Side-chain substitutions in a nanobody designed against histidinol-phosphatase

The target, histidinol-phosphatase: MAAQAARLEADIALAQALADASGRAIRPYFRAAFDQQVKSDASPVTQADREAEAAIRALLERERPQDGIIGEEYGEERADAERVWVLDPIDGTRSFIAGRPIFGTLIALLEQGRPILGVIDQPISGERWIGAVGRSTLLNGAPVRSRRDRPLNQAIFATTAPWFCPAFETLQQKTGDTLLGGDCYNYALLASGQVDLVIEEGLKLYDYAALVPVVEGAGGVMTDWSGAPLGLGGSGQVVAAANVALLAEALPLLESSRN

The starting nanobody, numbered sequentially rather than by an antibody scheme: EVQLVESGGGVVQPGGSLRLSCAASGFDVRGANMYWYRQAAGIERELIASINMFNVPDYVDSVKGRFTISRDNSENTMYLQMNSLRAEDTGLYYCAAKETNLLDGENTTYWGQGTLVTVSS

The predicted pose of the binder on its target:
Amino acid sequence: MAAQAARLEADIALAQALADASGRAIRPYFRAAFDQQVKSDASPVTQADREAEAAIRALLERERPQDGIIGEEYGEERADAERVWVLDPIDGTRSFIAGRPIFGTLIALLEQGRPILGVIDQPISGERWIGAVGRSTLLNGAPVRSRRDRPLNQAIFATTAPWFCPAFETLQQKTGDTLLGGDCYNYALLASGQVDLVIEEGLKLYDYAALVPVVEGAGGVMTDWSGAPLGLGGSGQVVAAANVALLAEALPLLESSRN
Amino acid sequence: EVQLVESGGGVVQPGGSLRLSCAASGFDVRGANMYWYRQAAGIERELIASINMFNVPDYVDSVKGRFTISRDNSENTMYLQMNSLRAEDTGLYYCAAKETNLLDGENTTYWGQGTLVTVSS
């Protein structure tokens, strides 16, 4: 008990250091001067993403050489290890390119596949959501909760774009309001009690692994569009709901769109 | 072998209390979402309380404020503290567990055998 609690605290401290390293790599590229962008062979977002993942990996190799890594830019390293870090340094590349500070650095720790820790970090606004096994989700150290007891017709539904949600028109008609854009930030807002329902498809493991602890540690729920747990063999179709009752109302609306 | 064994059911008067236990073996309750279901005669099982791996509880309206779900990781056991019991709480109480694993796509729910709670004067 005490040893496991100490290990989790060390994992959280490391995850925060990883987010700090990612942020240091990303910030110089955000809204960067025109001359710098024109002179580079790679786009600013590509450079930021690569440098951030490299910085994270360098720290992990030093501090946890036995742990596995799954990252968008550099792939897998020791992916069969008991403990695996799942990385997406810039989720929401269109927001980053447009200079909107609603992209996020996603860092997850899986223990035997269990998502014991997740971080959504916004390096421009300084907002950091941390979800960890056995404890409530924190935003910058303060507890947050998903919204309770809001029915579908009063819910705020968000998706990054209508083409990521085939049931978009139905959801727009049956919910209280619709927000477009936001990528991972929508899930952070759901954890903070500002958004009730997020639905989209096409997500890879590194797009959702960190979201699960953050959302569920705040009292929300994340599943595929059948209501089953998310996993590698799955469709990439994701629904996050502020509570189980709201999920139950939403799932029937996704039935004809399931893969 | 995964096994869930409920205990603590019995006969109690209205307004009374009971504490149900769900002892797990063959898996770690820390890494699972855990559930209590209730089944009255002739009715399908209904979910009444849950606790996820992040220790966030949830309850249906009919038991909010009266029932408390909790988990003891050192005993690998989930509990349901039931207070202010009513006649309509009578039924078979089942625990269930579902592990969360992002690295595979299997979806298995484990069930206990049930423990009977009777609320009568």

All structures and effects described here come from comparing computed models, and none has been measured.

1. The first mutant carries F54Y in the binder's CDR2 loop. F54 lies among target residues A132, V133, P213, E216 and G217, and its main chain forms a hydrogen bond with that of target R135. All told, the F54Y variant is predicted to bind the target more strongly, and it becomes the running best. Tyrosine keeps these contacts and adds a hydrogen bond to the backbone of target P115, although binder V56 loses touch with target G219. The likely benefit is that the hydroxyl finds a polar partner while the ring stays seated.

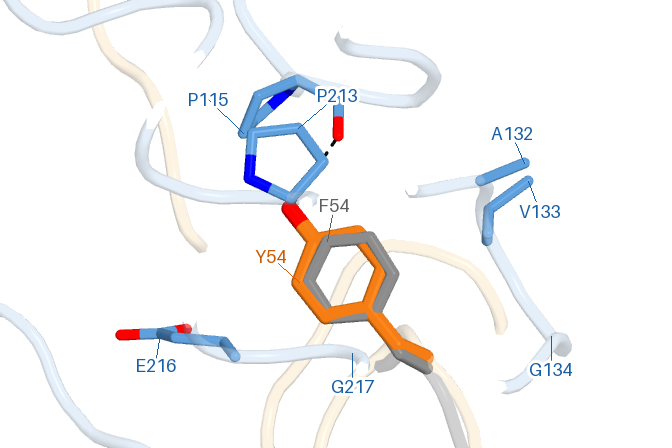
F54Y beside target P115, A132, V133, P213 and E216, with the old side chain in gray, the new one in orange and target residues in blue. Dashes in these pictures mark polar contacts in a single prediction; some don't hold up in repeat predictions, and the text doesn't count them.

2. Y54I puts a branched aliphatic side chain in place of the binder ring that spans target A132, V133, P213, E216 and G217 and bonds to P115. In comparison to the running best, the binder carrying Y54I shows a large loss of predicted affinity, so Y54 stays. The mutant cannot be placed reliably on the target, leaving its contacts unknown. Isoleucine probably lacks the reach and flat face needed to fill this site.

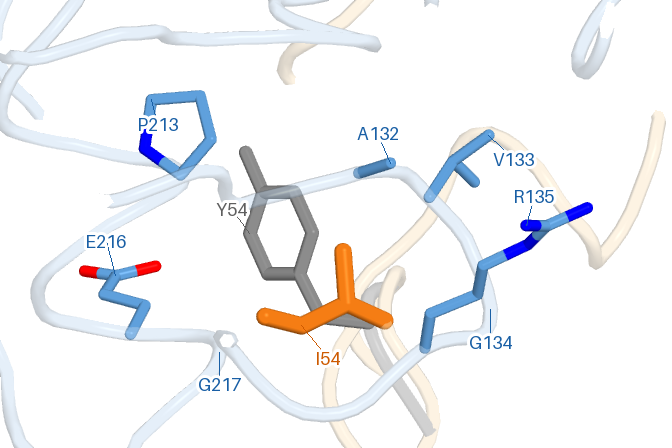
Y54I overlaid on the earlier design's pose, near target A132, V133, P213, E216 and G217.

3. In CDR3, N101Q lengthens an amide side chain by one methylene group. Binder N101 hydrogen-bonds to the backbone of target Q112 and rests against G113. In this model, N101Q appears to leave the binder much worse at binding the target, and N101 is retained. No dependable structure of the complex emerges. One plausible reading is that the longer side chain does not fit so close to the main chain of this target loop.

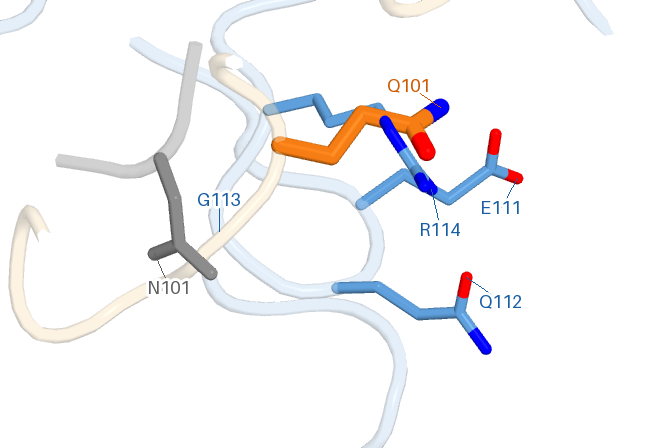
N101Q superimposed on the earlier design's pose, with target E111, Q112, G113 and R114.

4. G31F adds an aromatic ring to CDR1, where the binder's glycine only grazes target R114. The G31F form of the binder is predicted to grip the target more tightly, and F31 joins Y54 in the running best. The ring lies against target R114, I116 and V133. It probably helps by covering a nonpolar patch, formed by the two aliphatic residues and the hydrocarbon stem of the arginine, that glycine leaves open.

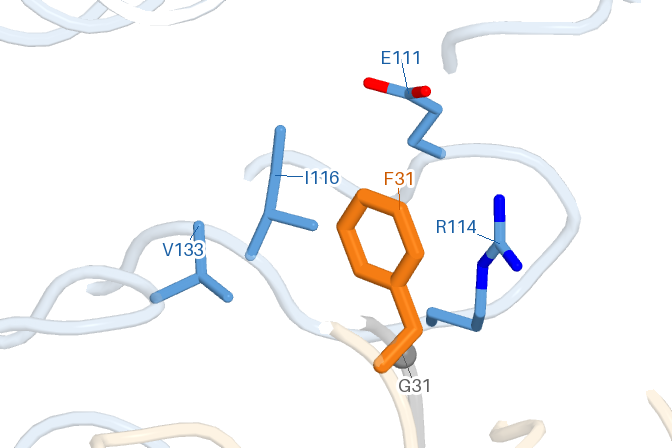
G31F with target E111, R114, I116 and V133.

5. N52K replaces a short, neutral CDR2 side chain with a long, positively charged one. Binder N52 forms a hydrogen bond to the backbone of E216, in a target helix. In the N52K variant, modelled recognition of the target is far poorer than in the running best, which keeps N52. The binding geometry is too uncertain to interpret. Lysine might seem a natural partner for glutamate, but the existing bond is to the main chain, and lysine probably overshoots it.

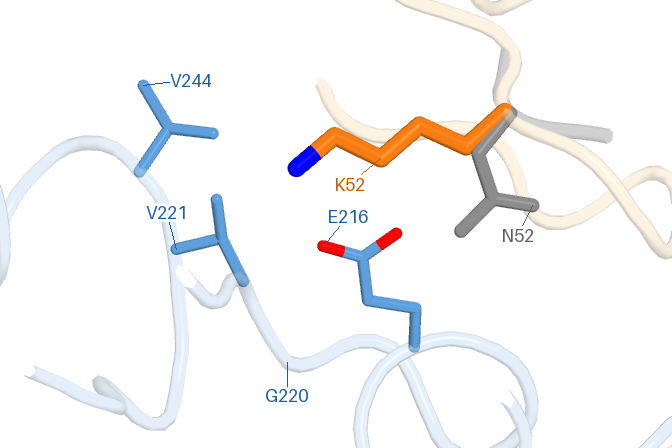
N52K laid over the earlier design's pose, near target E216, G220, V221 and V244.

6. L102W enlarges a CDR3 residue that nestles among target L110, P115, L205, Y208, A209 and L230 and makes main-chain hydrogen bonds with G113 and L232. All told, the L102W variant is expected to bind about as strongly as the running best, and L102 stays. Tryptophan keeps these interactions, extends to target V212, G231 and L232, and bonds to the backbone of L230. Its binder neighbours adjust: T100 gains a hydrogen bond to target R114, L103 trades target L110 for Q112, and N101 loses its hold on target Q112 and G113. Gains in the pocket may be offset by losses along the loop.

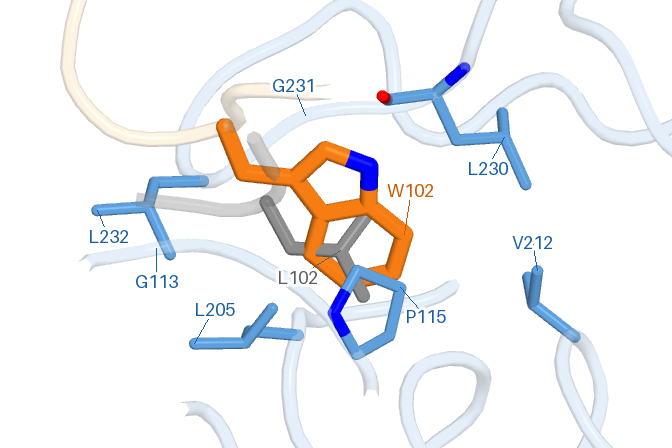
L102W among target G113, P115, L205, V212, L230 and L232.

7. F31M exchanges the binder ring that covers target R114, I116 and V133 for a flexible thioether. In comparison to the running best, the binder carrying F31M shows essentially no change in computed affinity, so F31 remains. Methionine touches target R114 and I116 but no longer V133. This suggests that a sizeable nonpolar side chain is enough here, whether or not it is aromatic.

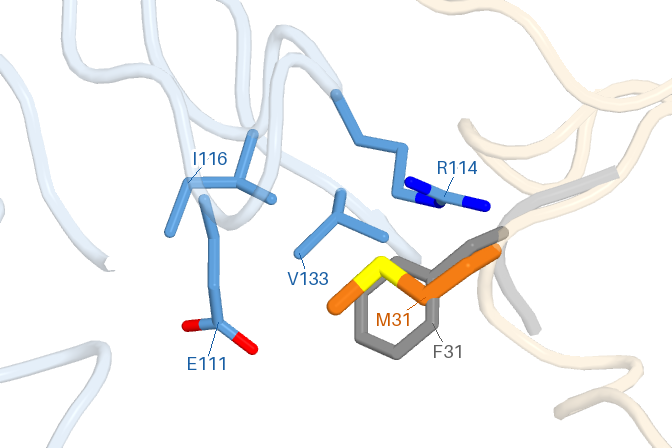
F31M with target E111, R114, I116 and V133.

8. N107W places a bulky indole in CDR3, where the binder's asparagine leans on target P229. In this model, N107W appears to leave the binder neither better nor worse at binding the target, and it is not carried forward. Tryptophan likewise touches only P229. Elsewhere, binder F31 gains contact with target E111, and binder T100 loses contact with target P115. The added bulk seems to find no further surface to cover.

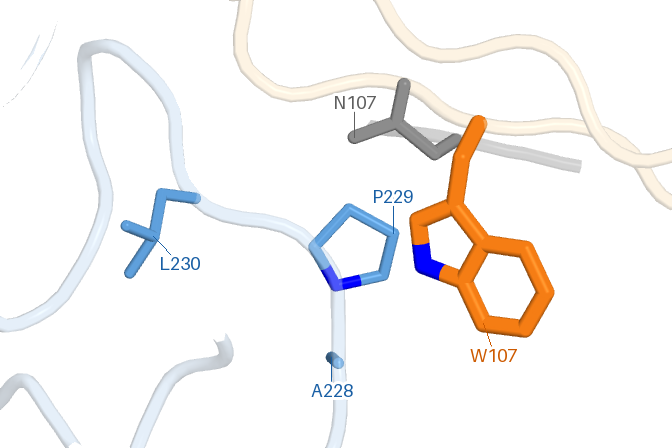
N107W next to target A228, P229 and L230.

9. Y54N substitutes a small amide for the binder tyrosine, which bonds to the backbone of target P115 and sits between the A132–V133 loop and the helix bearing P213. The Y54N form of the binder is predicted to grip the target far less tightly, and Y54 is kept. The model gives no trustworthy placement for this mutant. Asparagine can form hydrogen bonds, but it is probably too short to reach P115 and, like isoleucine, cannot replace the ring's surface.

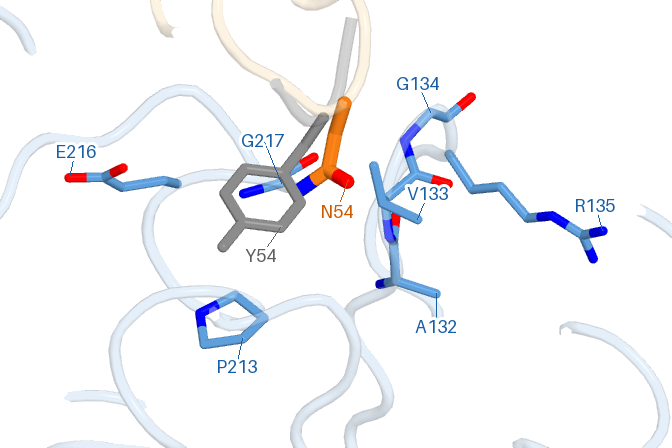
Y54N overlaid on the earlier design's pose, near target A132, V133, R135, P213 and E216.

10. T100V swaps a hydroxyl for a methyl group on a CDR3 residue that touches target P115. In the T100V variant, predicted recognition of the target is about equal to that of the running best, which retains T100. Valine still meets P115. Binder Y54 and D58 gain contacts with target V212 and V244, respectively, and binder K98 bonds to the backbone of target G227. However, binder F31 parts from target I116 and V133, and binder M53 from V133. These scattered changes may cancel out.

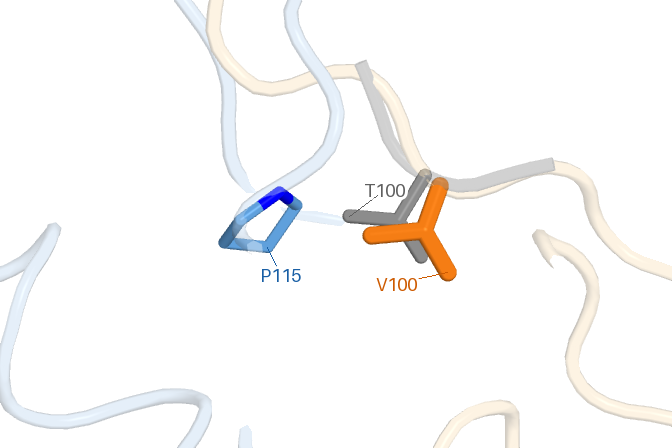
T100V beside target P115.

11. M53Q introduces a polar side chain of similar length into CDR2. Binder M53 lies against target P115, I116 and V133, with a main-chain hydrogen bond to G134. All told, the M53Q variant is computed to bind the target much more weakly, so M53 stays. Glutamine preserves the main-chain bond but none of the nonpolar contacts, and binder F31 also loses target I116 and V133. The likely explanation is that M53 and F31 cover this hydrophobic patch together, and an amide is costly to bury there.

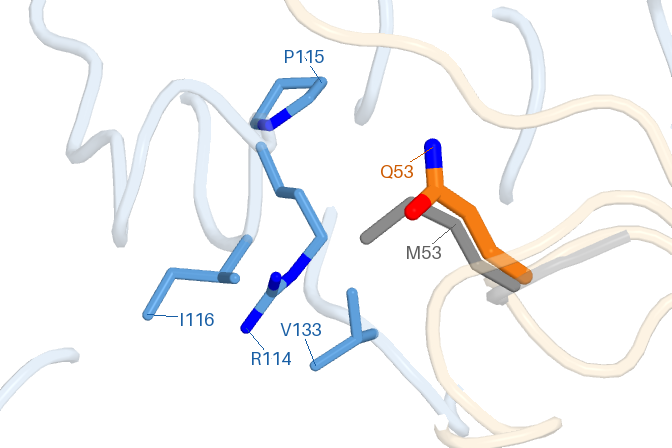
M53Q with target R114, P115, I116 and V133.

12. N107S shortens the CDR3 side chain that rests on target P229. In comparison to the running best, the binder carrying N107S shows a gain in predicted affinity, and S107 is carried forward with F31 and Y54. Serine still touches only P229, so the local contacts do not explain the gain. Farther away, binder R30 settles against target Q4 and forms a salt bridge with E111, though it also nears the like-charged R7. Binder F31 loses target V133, and binder L102 loses target Y208. The salt bridge may contribute, but its link to the serine is unclear.

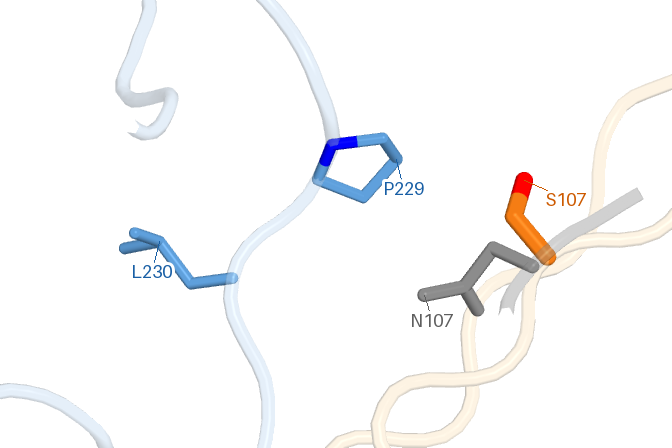
N107S next to target P229 and L230.

13. D58Y replaces the CDR2 aspartate, which forms a salt bridge with target R148, with a neutral aromatic residue. In this model, D58Y appears to leave the binder far worse at binding the target, and D58 is retained. The mutant has no well-defined position on the target. Tyrosine can stack against arginine, but here the loss of the complementary charge, perhaps together with the extra bulk, probably outweighs any such benefit.

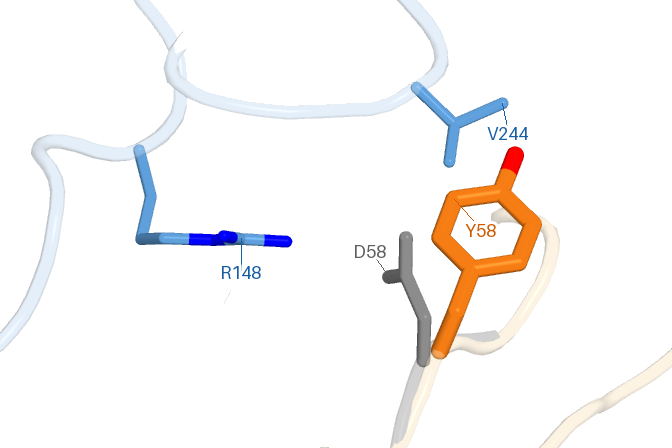
D58Y superimposed on the earlier design's pose, with target R148 and V244.

14. F31Q puts an amide at the CDR1 position whose ring now contacts target E111, Q112, R114 and I116. The F31Q form of the binder is expected to grip the target much less tightly, so F31 stays. Its new contacts cannot be assigned with confidence. Because the similarly sized methionine is tolerated, albeit in a binder without S107, polarity is a likelier cause than loss of the ring.

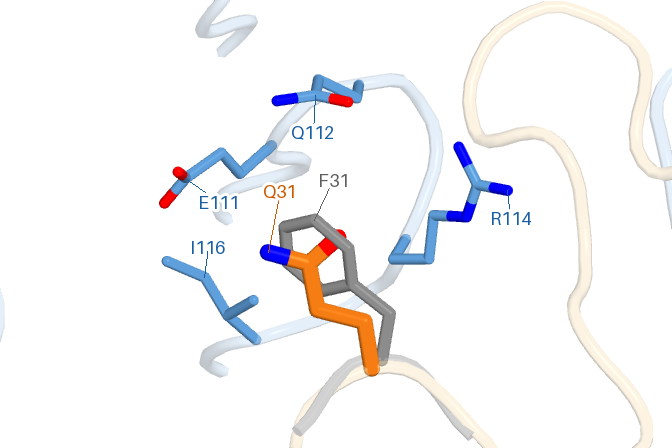
F31Q laid over the earlier design's pose, near target E111, Q112, R114 and I116.

15. Y54F removes the hydroxyl through which the binder's tyrosine bonds to the backbone of target P115, with F31 and S107 now present. In the Y54F variant, modelled recognition of the target is poorer than in the running best, and Y54 remains. Phenylalanine keeps the ring contacts and the main-chain bond to target R135, but the bond to P115 is gone. Binder R30 also loses its salt bridge with target E111 and its proximity to R7. Together with the first mutant, this suggests that the hydroxyl is useful in both sequence backgrounds.

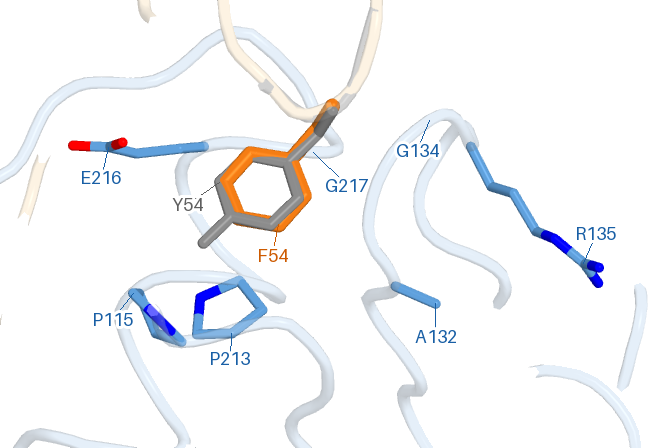
Y54F with target P115, A132, R135, P213, E216 and G217.

The best design of the series combines G31F, F54Y and N107S. Its interface is modelled with confidence, and it is predicted to bind far more strongly than the starting nanobody.

Its sequence is: EVQLVESGGGVVQPGGSLRLSCAASGFDVRFANMYWYRQAAGIERELIASINMYNVPDYVDSVKGRFTISRDNSENTMYLQMNSLRAEDTGLYYCAAKETNLLDGESTTYWGQGTLVTVSS

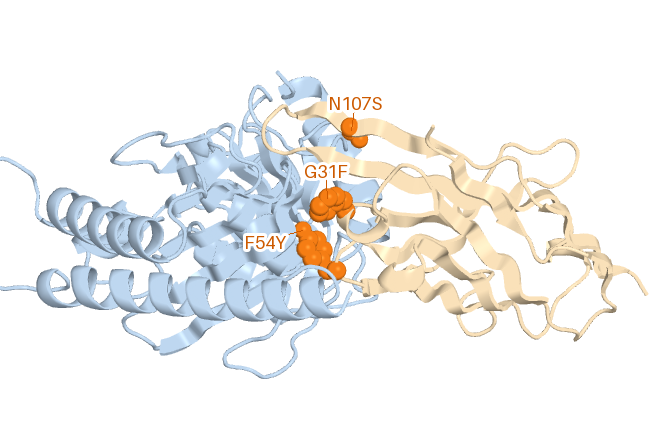
The whole final complex, with the target in pale blue, the binder in pale orange and the side chains that differ from the start as orange spheres.

The predictions favor a binder that covers this target's nonpolar patches while hydrogen-bonding to its backbone, with CDR2 carrying much of the interface. Binder position 54 is best served by tyrosine, whose ring fills the site near target V133 and P213 and whose hydroxyl reaches P115. Phenylalanine is poorer there, and isoleucine and asparagine are far poorer. Around target I116, the models favor methionine at binder position 53 and phenylalanine or methionine at 31, and they strongly disfavor glutamine at either.

Among the binder's polar residues, the predictions favor short side chains: N52 for the backbone of target E216, D58 opposite target R148, and N101 against target G113. The larger replacements tried at these positions (lysine, tyrosine and glutamine, respectively) are best avoided. Other CDR3 positions are more permissive. Leucine or tryptophan at 102 occupies the hydrophobic pocket near target L205 and L230, and threonine or valine serves at 100. Serine is preferred at 107, for reasons the contacts leave open. Added bulk at 102 or 107 brings no predicted gain in affinity, even where it touches more of the target.